# Minibinder trials against a CMD domain-containing protein

The target was a CMD domain-containing protein from Zwartia, or possibly one domain of it.

Target sequence: MTNPPASAPQQDTLDRILGLTPGSLAFETRHQRAKVVDATQASEDLLLGAPIEGLPMSDRLLVALLACALTPSPELSAEYARRLHALNVPASLIESVSQGMIEQIQDTRLKQILSFTNTLITEPIKADKQALLTLQASGLTTPQITALAQLIAFVSYQVRVSAGLKALKTFGAQS

The site was mostly helical, combining nonpolar side chains with polar and charged ones. The binder had 68 residues.

Starting design: DEDELLEKLYKLLKEKAKEYGISDEKFEAVWDFYKNNWEAYGEFDDNEDSIKIFADDLALSFKVKANL

Co-folded model of the target and the binder:
Amino acid sequence: MTNPPASAPQQDTLDRILGLTPGSLAFETRHQRAKVVDATQASEDLLLGAPIEGLPMSDRLLVALLACALTPSPELSAEYARRLHALNVPASLIESVSQGMIEQIQDTRLKQILSFTNTLITEPIKADKQALLTLQASGLTTPQITALAQLIAFVSYQVRVSAGLKALKTFGAQS
Amino acid sequence: DEDELLEKLYKLLKEKAKEYGISDEKFEAVWDFYKNNWEAYGEFDDNEDSIKIFADDLALSFKVKANL
């Protein structure tokens, strides 16, 4: 089965959610760095679009949503909440995670994944061996923990890129 | 030019890794792995602000890898 290359998909996520249009300053500036644009979308497609053994899409989107709440990004929060709603994740869970609130989560494995996400983003020094042993005790394998860390790091990066593009869009509209 | 970019990344990552409590020994081991496999981790821009953003967030992965 063949799919179009990532460089040819329907629309780049950041272009879409930030309303970056061809011809505008922000769009033209961003797309001068085509390899970076393509690599960013390819990372999202891999981490939040392709199957990962033992990390269901809904769990990964909840991680992304929490990361967007903690950093924060209103545009990326809205996008990841939209995708969670499309998967029929309960609205109460989506709302809690979007507010950074994970204490009432009943699913122990999910709660540990989101707790680790919070720790890595807000207190990275505490994401130590003991924190990883807790994840392993919840049933995550080393490759799954590696993928989780890559996802958290990617979304943190995506939020910062988004903030920069949003600022550039605002600057270009005033000029 | 690629070697210059990796040196800039190394310096920025090492500073952030120290902030995250990664020992120098563990940092060097993770960096050695990354340096020899960096194509698998993506692309970054050569301007100063882009390299710093990339390094700050990549360091989160380094923290986890260093403790695995």
């Amino acid at each position: 089965m063949t799919n179009p290359p990532a460089s040819a998909p329907q629309q780049d996520t950041l272009d879409r959610i930030l309303g970056l249009t061809p011809g505008s300053l922000a769009f033209e500036t961003r797309h001068q760095r085509a390899k970076v644009v393509d690599a960013t979308q390819a990372s999202e497609d891999l981490l939040l679009g392709a199957p990962i053994e033992g990390l269901p899409m809904s769990d990964r989107l909840l991680v992304a949503l929490l990361a967007c709440a903690l950093t924060p990004s209103p545009e990326l929060s809205a996008e990841y909440a939209r995708r969670l709603h499309a998967l029929n994740v309960p609205a109460s869970l989506i709302e809690s995670v979007s507010q950074g609130m994970i204490e009432q989560i009943q699913d122990t494995r999910l709660k540990q994944i989101l707790s680790f996400t919070n720790t890595l983003i807000t207190e990275p020094i505490k994401a130590d061996k003991q924190a990883l042993l807790t994840l392993q005790a919840s049933g995550l394998t080393t490759p799954q923990i590696t993928a989780l860390a890559q996802l958290i790091a990617f979304v943190s990066y995506q939020v910062r890129v988004s903030a920069g593009l949003k600022a550039l869009k605002t600057f270009g509209a005033q000029s | 030019d690629e070697d210059e970019l990796l040196e800039k990344l190394y310096k920025l990552l090492k500073e952030k890794a120290k902030e995250y409590g990664i020992s120098d020994e563990k940092f060097e081991a993770v960096w050695d792995f990354y340096k020899n496999n960096w194509e698998a981790y993506g692309e970054f821009d050569d301007n100063e602000d882009s390299i710093k953003i990339f390094a700050d967030d990549l360091a989160l992965s380094f923290k986890v890898k260093a403790n695995l």

All structures and effects on binding reported here came from computation, not experiment. Each trial was compared with the template, the best design up to that point.

## Helix 3 and the flanking contacts

Trial 1, Y20L+K63L+L68K, was predicted to impair binding severely. In the template, Tyr20 of helix 1 rested against target Pro124, Lys63 of helix 3 hydrogen-bonded to the backbone of target Ile125, and the terminal Leu68 lay against target Leu132 and Thr142. The variant could not be placed reliably. Plausible costs included the lost hydrogen-bond donor at 63 and a charge on a largely nonpolar patch at 68.

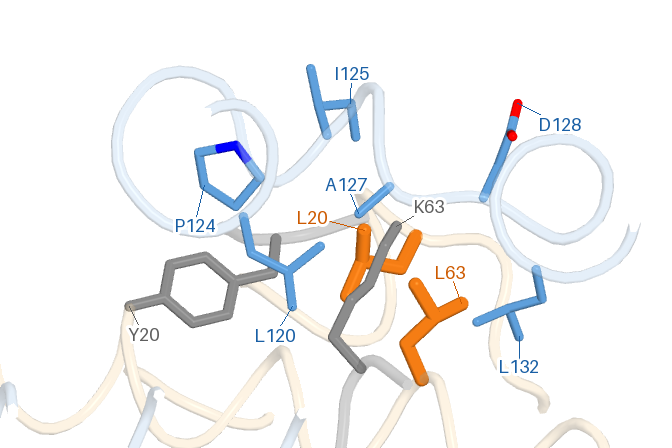
K63L and Y20L near target Pro124, Ile125 and Ala127, with old side chains gray, new ones orange and target residues blue. Dashes in these pictures mark polar contacts in a single prediction; only those that persist from model to model count as bonds in the text.

Trial 2, E43P+F54M+L68K, brought a large predicted loss of binding. The binder's loop residue Glu43 had lain against target Lys35 and Ala39, and Phe54 of helix 3 against target Tyr157. No dependable complex emerged. Proline restricts a loop and methionine lacks an aromatic face, but the repeated L68K could also have been responsible.

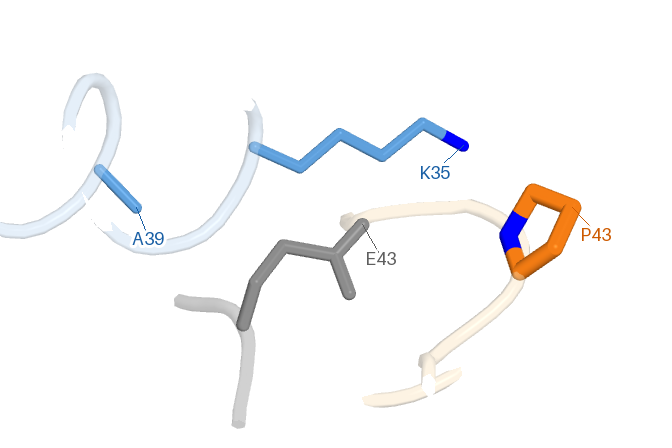
E43P beside target Lys35 and Ala39, with the variant laid onto the earlier pose.

For trial 3, E43K+F54I+K63R, binding was predicted to be greatly impaired. The variant's position was uncertain. Lysine at 43 may have been repelled by target Lys35, while isoleucine removed the ring that had met target Tyr157. Arginine kept the charge at 63, though with a bulkier tip.

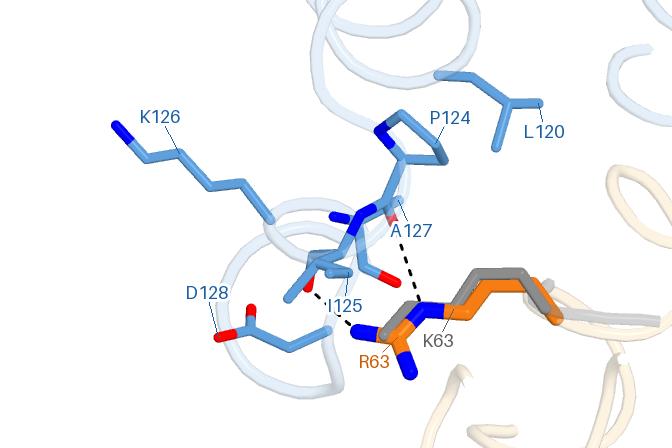
K63R near target Pro124, Ile125 and Ala127.

Trial 4, F33K+N47S+N67L, left predicted binding essentially unchanged, and the template was kept. Binder positions 33 in helix 2 and 47 in the loop had no lasting target contact before or after. Near the end of helix 3, Leu67 retained Asn67's packing with target Asp128 and Leu132. The hydrogen bond to target Lys129 now came from the binder's backbone, suggesting that the asparagine side chain was dispensable.

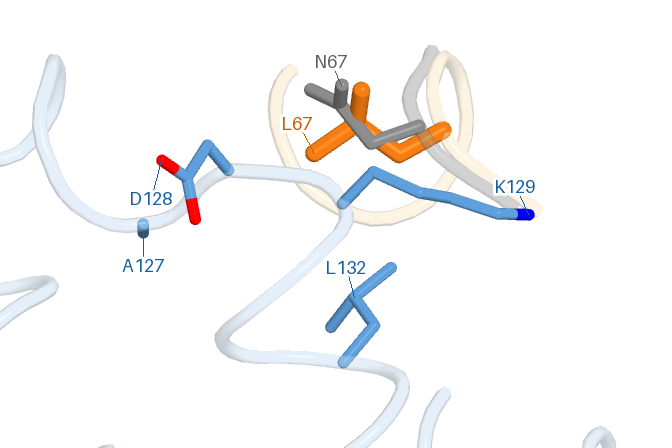
N67L among target Ala127, Asp128, Lys129 and Leu132.

Trial 5, G21A+L60N+S61N, was predicted to impair binding sharply. The binder's loop residue Gly21 had only grazed target Ile125, as Ser61 of helix 3 had target Ala149, Gln150 and Ala153. The neighboring Leu60, however, had nestled against target Leu120, Pro124 and Ala153. A polar amide on that nonpolar surface was a likely, though unisolated, reason that no reliable pose was found.

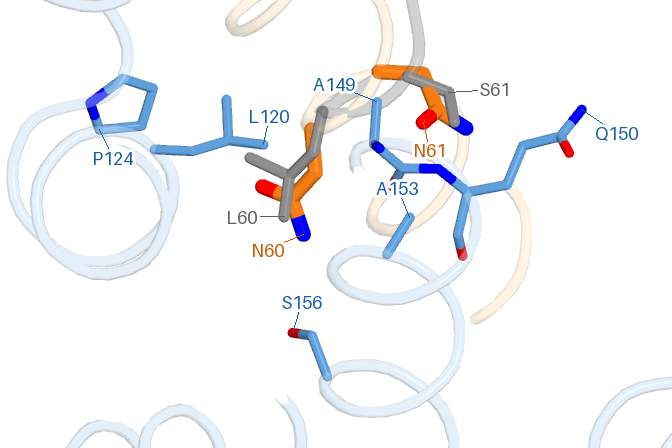
L60N and S61N near target Leu120, Gln150 and Ala153, with the variant laid onto the earlier pose.

## The loop and helix 2

In trial 6, Y20K+D45Q+F54M, predicted binding fell steeply. The binder's loop residue Asp45 had formed a salt bridge with target Arg33, which neutral glutamine could not reproduce. The rings facing target Pro124 and Tyr157 were removed as well, and the resulting complex was too uncertain to apportion the loss.

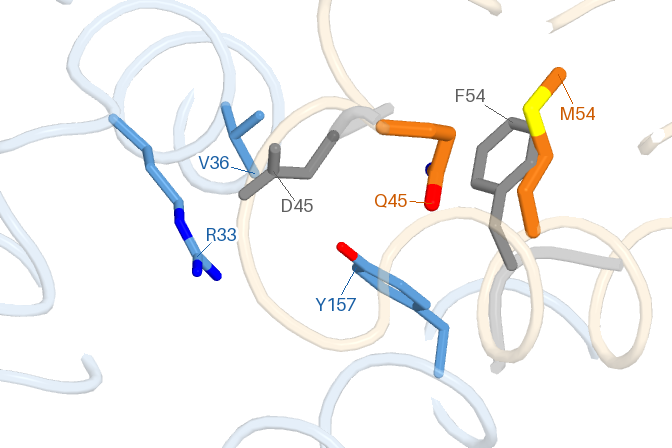
D45Q and F54M with target Arg33, Val36 and Tyr157, the variant laid onto the earlier pose.

Trial 7, G21L+F44Y+D45N, was predicted to impair binding. Leu21 merely brushed target Ile125, as glycine had, and Tyr44 in the loop added a faint touch on target Val161 to Phe44's on Val36. The clearest difference was that Asn45 no longer engaged target Arg33. Since asparagine resembles aspartate in size, the missing charge probably mattered.

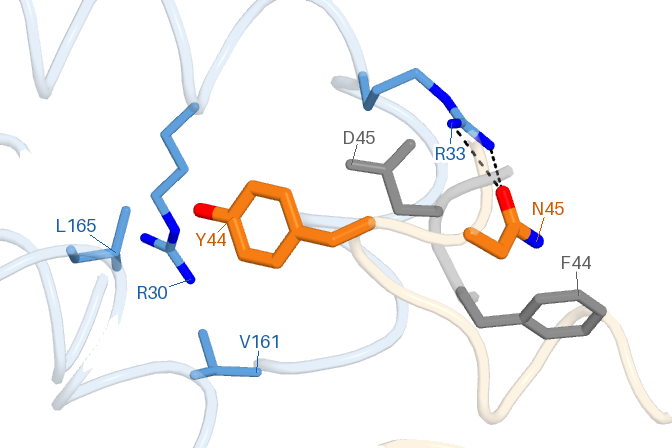
F44Y and D45N near target Arg33 and Val161, with the old binder laid onto the new pose.

Trial 8, N36D+A40D+Y41F, was predicted to improve binding and became the template. All three positions lay in helix 2. Neither 36 nor 40 held a persistent target contact before or after, and Phe41 skimmed target Gln150 just as tyrosine had. The contacts did not explain the gain.

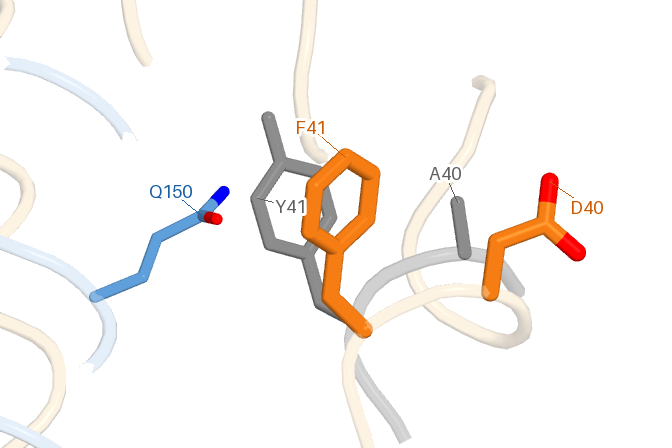
Y41F and A40D with target Gln150.

## The middle of helix 3

Trial 9, D57T+L60V+N67I, was predicted to impair binding heavily. Binder Asp57 had hydrogen-bonded to target Ser156 and the Tyr157 backbone, and formed a salt bridge with target Arg160. The variant had no trustworthy placement. Valine may have been too short to replace Leu60 against target Leu120, and all three new residues were beta-branched, which could have unsettled the helix.

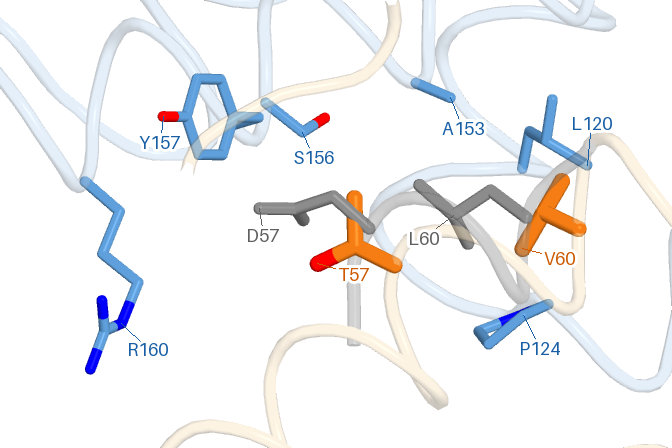
D57T and L60V near target Leu120, Ala153, Ser156, Tyr157 and Arg160.

A large predicted impairment also followed trial 10, F44P+F54L+D57S. The binder shifted on the target. Pro44 lost the light contact with target Val36, Leu54 left target Tyr157, and Ser57 traded aspartate's interactions for a hydrogen bond from its own backbone to target Gln150. Binder Glu43, Leu60 and Asn67 also lost their packing with target Val36, Pro124 and Leu132, respectively, so the disruption spread well beyond the changed positions.

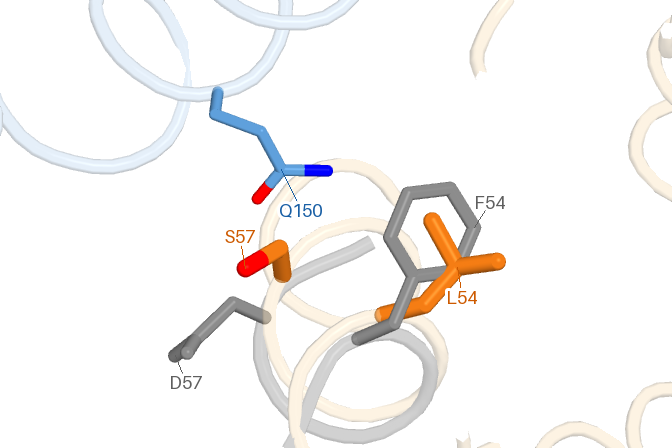
D57S and F54L with target Gln150, the old binder laid onto the new pose.

With trial 11, S50Q+D57A+S61E, binding was predicted to improve, and this variant became the template. Along helix 3, Gln50 gained a slight contact with target Val161, and Glu61 settled against target Gln150, which serine had only grazed. Ala57 gave up the hydrogen bonds and salt bridge but stayed against target Tyr157, while binder Lys63 gained contact with target Leu120.

Asp57's polar network was therefore not essential in this combination. Alanine favors helices more than threonine or serine does, which might explain the contrast with trials 9 and 10, although the accompanying changes differed each time.

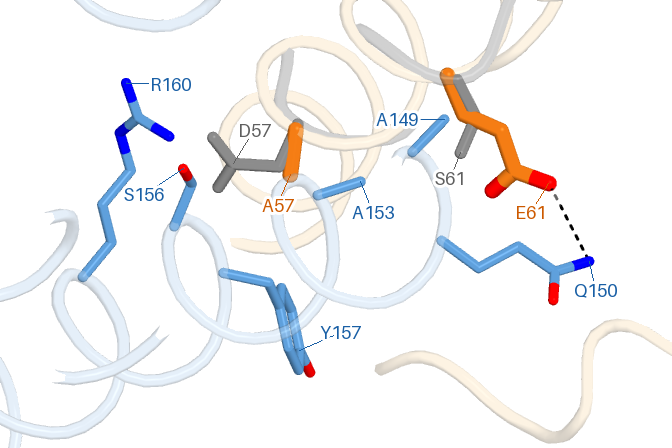
D57A and S61E near target Gln150, Ala153, Ser156, Tyr157 and Arg160.

## Along helix 3 and its neighbors

Trial 12, Y20D+D56M+K63E, was predicted to impair binding substantially. Asp56 of helix 3, initially paired with target Arg160, had no stable contact in this template. The other changes seemed likelier causes of the unresolved pose: aspartate replaced the ring on target Pro124, and glutamate could not donate Lys63's hydrogen bond to the target Ile125 backbone.

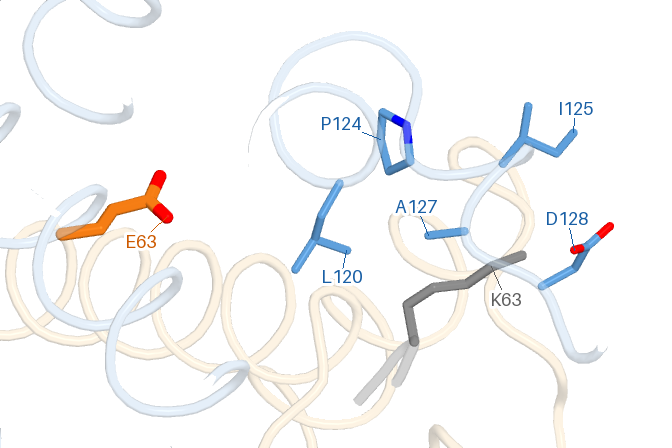
K63E near target Leu120, Ile125 and Ala127, with the variant laid onto the earlier pose.

Predicted binding dropped markedly in trial 13, G42V+E61N+V64Y. Val64 of helix 3 had sat in a nonpolar pocket formed by target Phe116, Leu120, Leu132 and Ala149, where tyrosine was probably too large. Shortening Glu61 may also have cost the target Gln150 contact, and the noncontacting Gly42 may have given the loop useful flexibility. No credible pose was available to separate these possibilities.

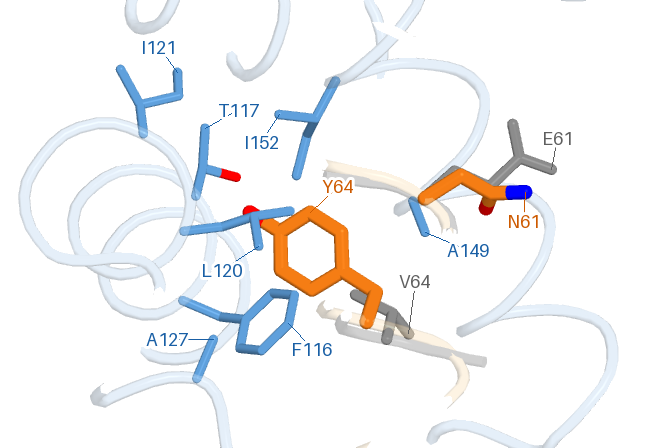
V64Y and E61N with target residues including Phe116, Leu120 and Ala149, the variant laid onto the earlier pose.

Trial 14, F54L+D56N+L60R, was predicted to impair binding drastically. The binder could not be positioned with any certainty. D56N was a mild change at a position without a steady partner, but F54L again removed the ring beside target Tyr157. Arginine at 60 also brought a long, charged side chain to a spot that had faced nonpolar target Leu120 and Ala153.

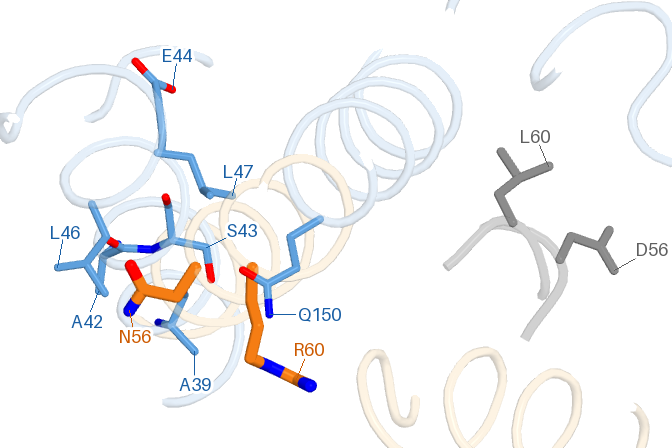
L60R and D56N with target residues including Ala39, Leu46 and Gln150, the variant laid onto the earlier pose.

For trial 15, E43D+D56I+K63R, the prediction was severely impaired binding. Again the pose was unreliable. Aspartate may have lacked Glu43's reach across target Lys35, Val36 and Ala39, and isoleucine put an oily side chain at the noncontacting position 56. As in trial 3, arginine may have fitted less well than lysine beside target Ile125, but both trials also changed Glu43.

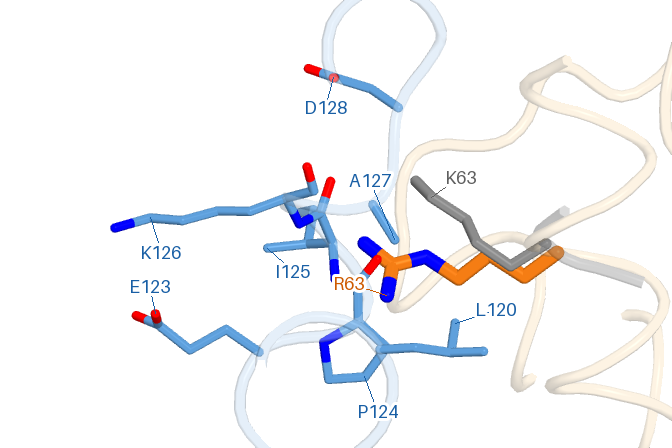
K63R near target Leu120, Ile125 and Ala127, with the variant laid onto the earlier pose.

## The overall interface

The best design came from trial 11 and carried N36D+A40D+Y41F+S50Q+D57A+S61E. Its interface was modelled with confidence, and it was predicted to bind far better than the starting design.

Final sequence: DEDELLEKLYKLLKEKAKEYGISDEKFEAVWDFYKDNWEDFGEFDDNEDQIKIFADALALEFKVKANL

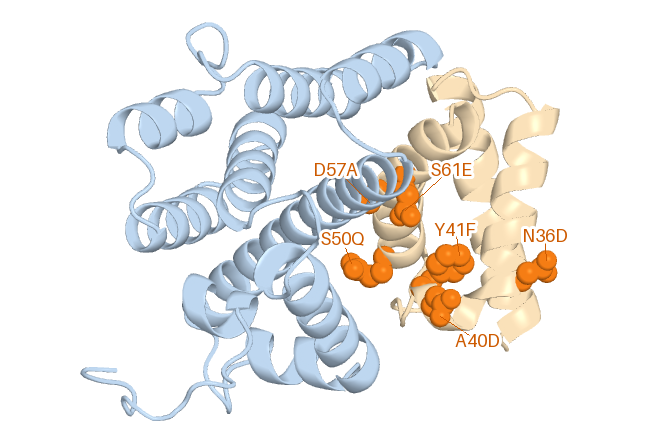
The whole final complex, with the target pale blue, the binder pale orange and side chains that differ from the start as orange spheres.

Because changes were always made in groups, preferences at single positions remained inferences. The predictions favored a nonpolar face on helix 3: Ile53 and aromatic Phe54 against target Tyr157, Leu60 against Leu120 and Ala153, compact Val64 in the Phe116 pocket, and the adjoining Leu68 against Leu132 and Thr142. Small Ala57 suited this face when combined with Gln50 and Glu61, while position 67 tolerated asparagine or leucine.

Around that core, they favored Tyr20 on target Pro124, Lys63 bonded to the Ile125 backbone, and an acidic loop, with Glu43 beside target Lys35 and both Asp45 and Asp46 paired with target Arg33. They argued against polar or charged residues at 60 and 68, bulk at 64, removing the rings at 20 and 54, neutralizing Asp45, and replacing Glu43 or Lys63, even with a residue of the same charge.